Designing a nanobody against a DUF3224 protein

How does a binder grip a surface built mostly from strands, where nonpolar side chains lie beside backbone groups that need hydrogen-bond partners? That was the problem posed by this site on a DUF3224 domain-containing protein from the Telluria group.

The target sequence: MLRASGPFEIAIIPAGAPEKEGRTAIARMALDKQYRGELTAAGKGTMLTAVSDTKGSAAYVAIERVSGTLAGRKGSFVLQHAGTMQGGTSRALITIVPDSGTEELSGITGSLALTVVDGKHFYALVYALGH

The starting nanobody: QVQLVESGGGLVQAGGSLRLSCAASERLDDSYYMGWFRQAPGKEREFVAAISLRNGSTDYADSVKGRFTISRDNNKNTISLQMNSLKPEDTAVYYCAAWKVELVDGFYTASIHWGQGTQVTVSS

The two are predicted to dock like this:
Amino acid sequence: MLRASGPFEIAIIPAGAPEKEGRTAIARMALDKQYRGELTAAGKGTMLTAVSDTKGSAAYVAIERVSGTLAGRKGSFVLQHAGTMQGGTSRALITIVPDSGTEELSGITGSLALTVVDGKHFYALVYALGH
Amino acid sequence: QVQLVESGGGLVQAGGSLRLSCAASERLDDSYYMGWFRQAPGKEREFVAAISLRNGSTDYADSVKGRFTISRDNNKNTISLQMNSLKPEDTAVYYCAAWKVELVDGFYTASIHWGQGTQVTVSS
């Protein structure tokens, strides 16, 4: 497995009026990321959130296309996000959509971790190219 | 309990200008964005412009680039939207919004506050 890491910038913009019925608010958001470092790429996608009236209970999903270069290889791939929070404890999974790689990234597989250190965002991608 | 209050809407002739203002009921921290959305009759609410409270970075919908300018005042409680070269297509209810998105242990959370809206009508 290969590794790439670095900082990223993110903008998330609401994409319409929030919808609330019962205990849950659902919102659509546009994602715009700029990855820097070993992955130098633009990430663009859509996020849906569901936030409960119960504190600490929420979920999100997203689809994000990443285009640019990864360790000198040009191409694109798609990320799928799924996250849940219950009782203030969260878990999220961000993985490369099967067969979404293009150009020099054809056959890419892997997963992405995101962290915040001192208010700055960082990514860690663990990936493989082909078999 | 953040409340956002818009002002400055009204009726204006095509080609004219209008300035909207939005005041937050309390000081928002630097992690927030503030911005403007609009909703025309029979259409979904759409993004117009945003400004980061941390560094002042701006973003605009393609339909308003070069005509609209978002800014904030020095006290950081108020934003404005200067709307120039107005067209009938700009007719809508304009909503102020304040939002932030946090990443906690790989999970995105969002807080969004909306104003009640102000009508802008552009006549030909």

Every structure and binding effect here was computed, not measured. Each round mutated the parent, meaning the best nanobody so far. Numbering runs sequentially along each chain, with no antibody scheme.

Round 1. On this prediction, Y to R at position 108 weakened binding. This CDR3 tyrosine had rested against target I10, I12, M47, Y60 and L114 and hydrogen-bonded to target K33. The variant could not be placed reliably, but a charge probably suited that greasy patch poorly.

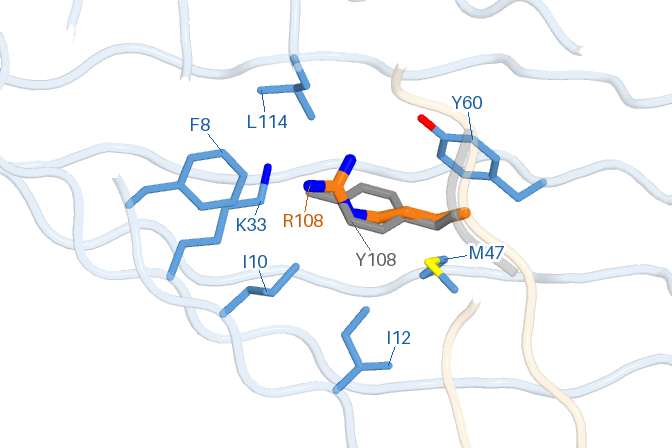
Y to R at position 108 near target I10, M47 and Y60, with the old side chain gray, the new one orange and target residues blue. Here and below, any dashes link polar atoms that lie close in one sampled model; the description keeps to bonds found in a majority of the models.

Round 2. With F to N at position 107, the predicted interaction was preserved. Asparagine lost the ring's contacts with target A58, A59 and M85 but hydrogen-bonded to the backbone of target T84, perhaps in compensation. The parent stayed.

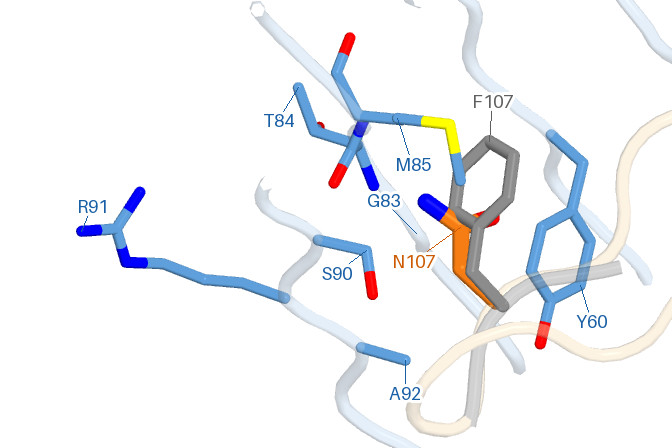
F to N at position 107, near target Y60, T84 and M85.

Round 3. V to M at position 101 with I to L at position 112: no predicted gain, no loss. Methionine reached beyond target I12 to I10 and M47, while leucine kept target P14 but gave up M29. The effects may have cancelled, and neither mutation was kept.

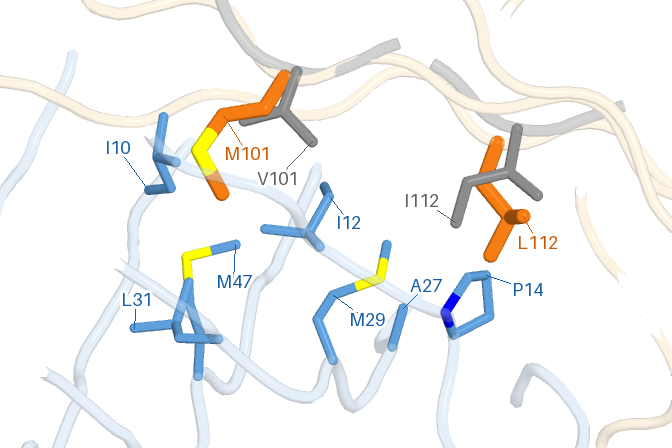
V to M at position 101 and I to L at position 112, near target I12, P14 and M29.

Round 4. The complex bearing Y to H at position 33 and L to T at position 103 was likely about as tight as the parent's, so the parent remained. In CDR1, histidine lost a hydrogen bond to the backbone of target I10. Threonine kept target V116 and traded L114 for H121.

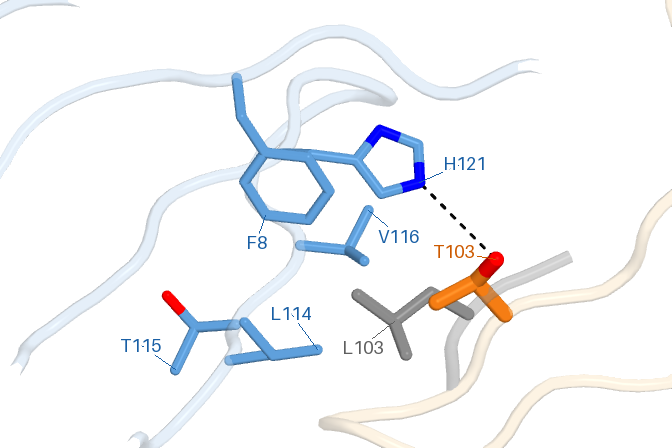
L to T at position 103, near target L114, V116 and H121.

Round 5. Next came W to Y at position 99 and V to T at position 104. Predicted binding was diminished. In the parent, W99 had hydrogen-bonded to the backbone of target I12, and the backbone of V104 to target S90. The variant had no dependable structure, and neither mutation could be singled out.

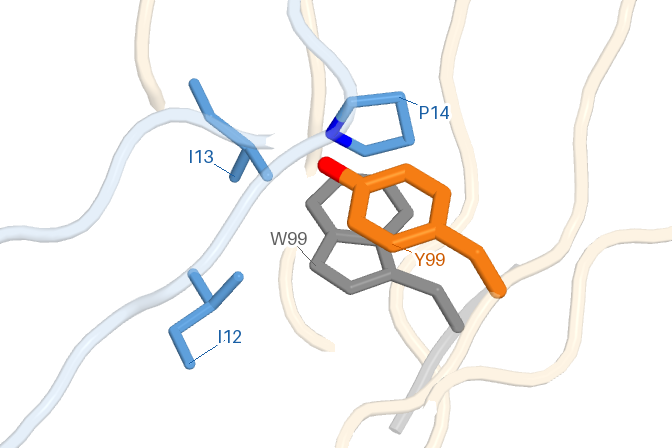
W to Y at position 99, near target I12, I13 and P14.

Round 6. This round combined L to F at position 103, F to Y at 107, Y to R at 108 and I to V at 112. On this prediction, binding became far weaker. All four original residues had touched the target, and no trustworthy arrangement emerged for their replacements. Arginine, unfavorable alone, plausibly contributed.

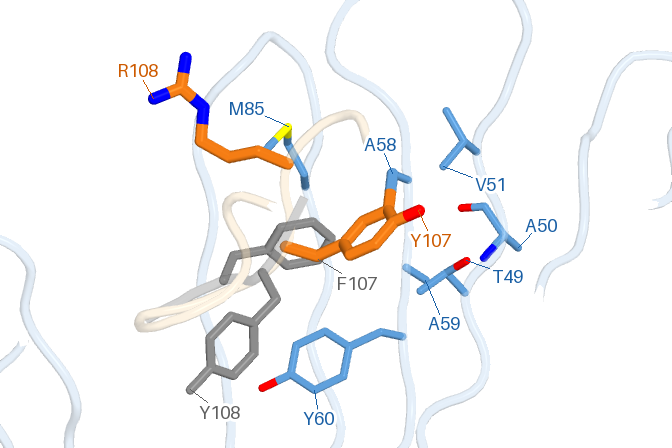
F to Y at position 107 and Y to R at position 108, near target A58, Y60 and M85.

Round 7. With V to F at position 101, V to I at 104, D to R at 105 and F to V at 107, the modelled interaction was strengthened. F101 added target I10 to its I12 contact, and I104 leaned on target M85. Where aspartate had only grazed the surface, R105 met target G88 and took over from position 104 the backbone hydrogen bond to target S90. The smaller V107 retained target Y60, G83, T84 and M85. The credit could not be divided, and all four entered the new parent.

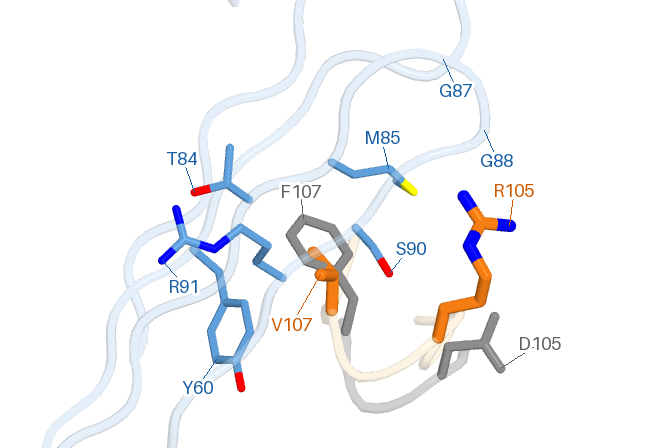
F to V at position 107 and D to R at position 105, near target Y60, M85, G88 and S90.

Round 8. Y to K at position 33 brought neither gain nor loss in predicted binding. By now the tyrosine only brushed target I10 and A11, and lysine found no lasting partner, so little seemed to be at stake. The parent was retained.

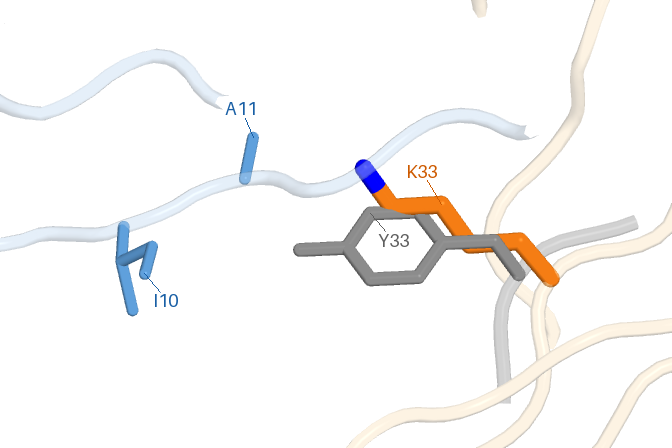
Y to K at position 33, near target I10 and A11.

Round 9. The complex carrying W to F at position 99 was likely far looser than the parent's. Phenylalanine still lay against target I13 and P14, but it had no ring NH to donate to the backbone of target I12. That suggested packing alone was insufficient here.

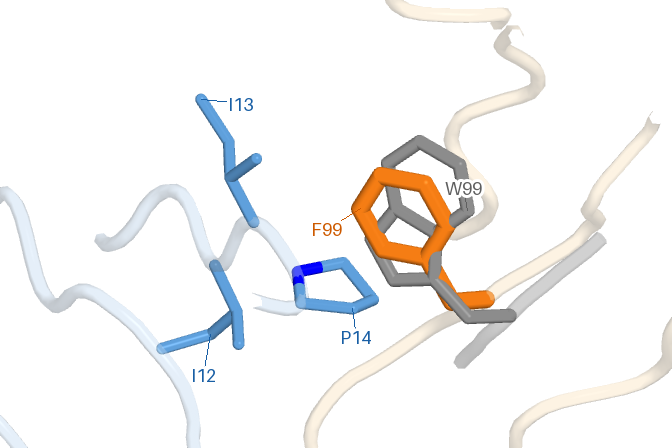
W to F at position 99, near target I12, I13 and P14.

Round 10. Here Y to K at position 33 was examined with A to V at position 110. Predicted binding was enhanced, and both were carried forward. Alanine had scarcely reached the target, whereas valine settled against target M29 and T49. Since the lysine made no steady contact and had been neutral alone, valine probably supplied the gain.

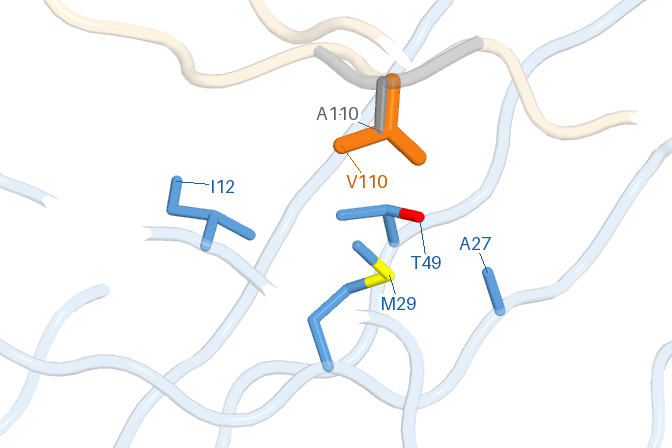
A to V at position 110, near target M29 and T49.

Round 11. Y to S at position 108 with T to A at position 109 was predicted to make binding far weaker. Of the tyrosine's broad patch, serine kept only target Y60, while position 109 hardly touched the target before or after. Losing the ring was the likelier cause, though it was not isolated.

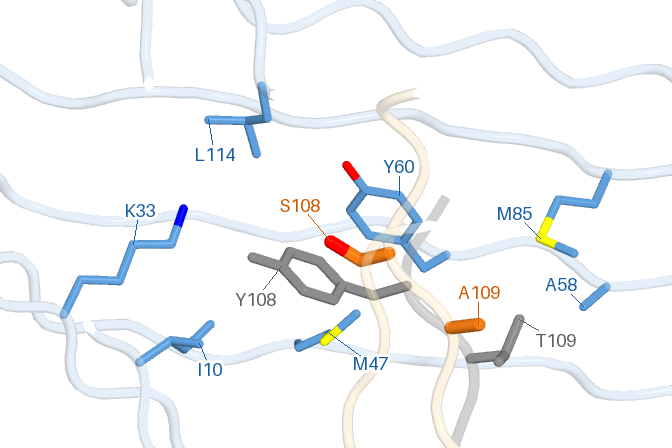
Y to S at position 108 and T to A at position 109, near target M47, A58 and Y60.

Round 12. In the variant with T to V at position 109, the computed interaction was strengthened, making it the parent. Threonine had skimmed target A58 and M85, while valine packed against A58. The two side chains are similar in shape, so exchanging a hydroxyl for a methyl apparently suited this nonpolar spot.

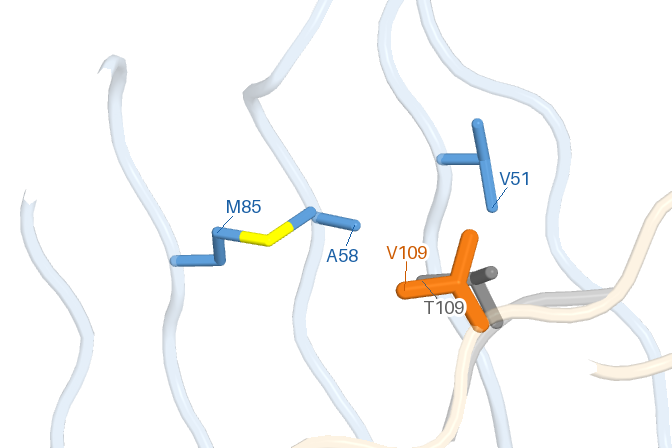
T to V at position 109, near target V51, A58 and M85.

Round 13. R to E at position 105 with Y to H at position 108: dropped, with worse predicted binding. Glutamate lost target G88 and the hydrogen bonds to target G87 and S90. Histidine hydrogen-bonded to target K33 and Y60 but let go of I10, I12, L114 and H121. The new polar contacts seemingly could not repay the combined losses.

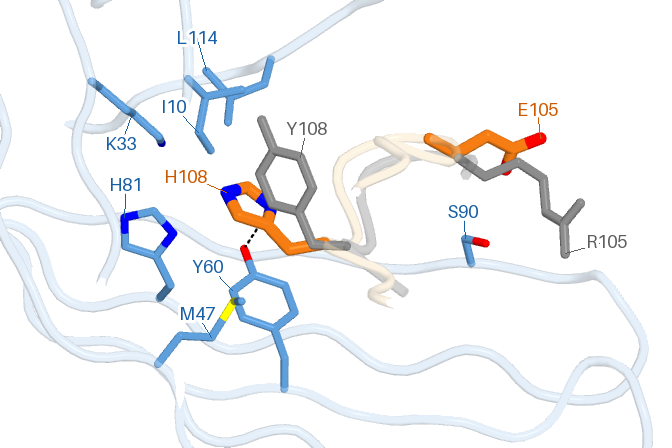
R to E at position 105 and Y to H at position 108, near target K33, Y60 and S90.

Round 14. With L to V at position 103, the complex was likely looser than the parent's. The shorter side chain kept target V116 and gained H121 but lost L114 and T115, and binder W99 and Y108 each shed a contact. Reach may have mattered, although the similarly short threonine had been tolerated in round 4, in a different background.

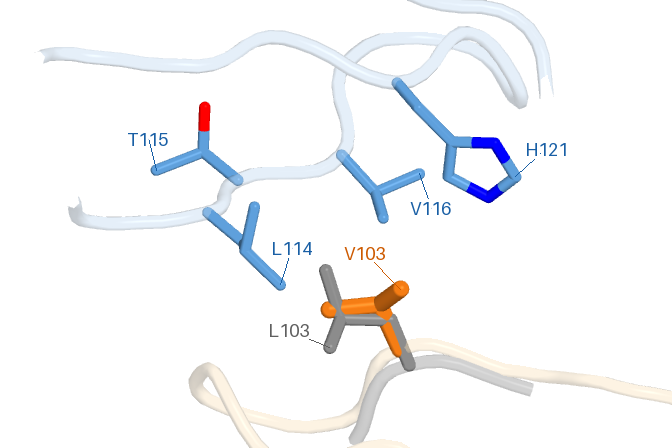
L to V at position 103, near target L114, T115 and V116.

Round 15. This round examined S to N at position 31, F to V at 101, I to P at 104 and R to E at 105. Predicted binding was greatly diminished. V101 lost target I10, and E105 lost target G87 and G88 despite hydrogen-bonding to S90. Proline kept target M85, and position 31 had no stable contact either way. The losses at 101 and 105 were plausible causes, but untested separately.

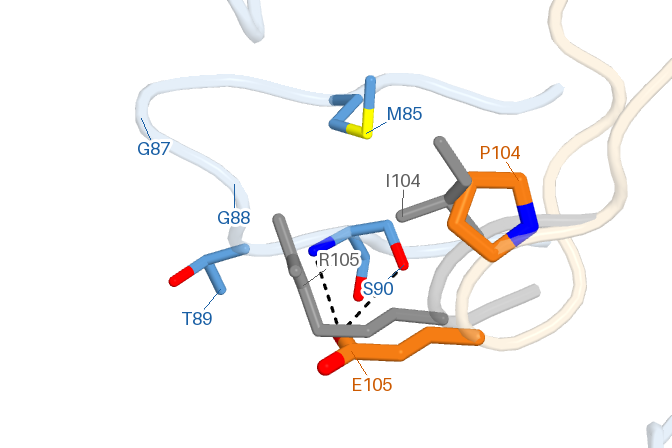
I to P at position 104 and R to E at position 105, near target M85, G88 and S90.

Round 16. On this prediction, V to S at position 109 made binding weaker. Serine lost target A58 and only grazed M85, while binder R105 slipped off target G88. As with threonine, a hydroxyl seemed a poor substitute for nonpolar bulk.

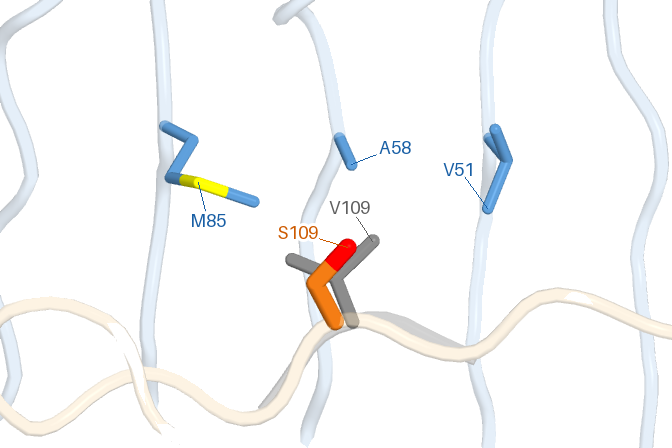
V to S at position 109, near target V51, A58 and M85.

The best design was therefore the one from round 12, predicted to bind far better than the start, in a confidently modelled complex. It carried K33, F101, I104, R105, V107, V109 and V110.

The final sequence: QVQLVESGGGLVQAGGSLRLSCAASERLDDSYKMGWFRQAPGKEREFVAAISLRNGSTDYADSVKGRFTISRDNNKNTISLQMNSLKPEDTAVYYCAAWKFELIRGVYVVSIHWGQGTQVTVSS

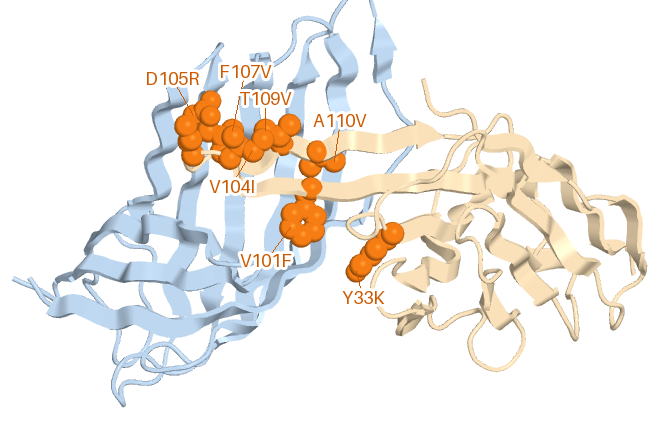
The whole final complex, with the target pale blue, the binder pale orange and side chains that differ from the start as orange spheres.

So what did this target want? The predictions favored a largely nonpolar CDR3 with two aromatic anchors: tryptophan at 99, hydrogen-bonded to the backbone of target I12, and tyrosine at 108, covering the patch around target M47 and Y60. They favored valines at 109 and 110, where the binder had hardly touched, and leucine over valine at 103. F101, I104, R105 and V107 were favored as a group, with arginine engaging the backbone of the target's glycine loop. Position 107 did not need a ring, and position 33 was tolerant.

The binder's framework completed the modelled interface, with F37, R45, F47 and W114 along target I13 to P18, and E44 in a salt bridge with target R28, though none was varied. The predictions argued against smaller rings at 99, arginine at 108 and small polar residues at 109. Serine or histidine at 108 and glutamate at 105 also looked worth avoiding, though they were tried only alongside other mutations.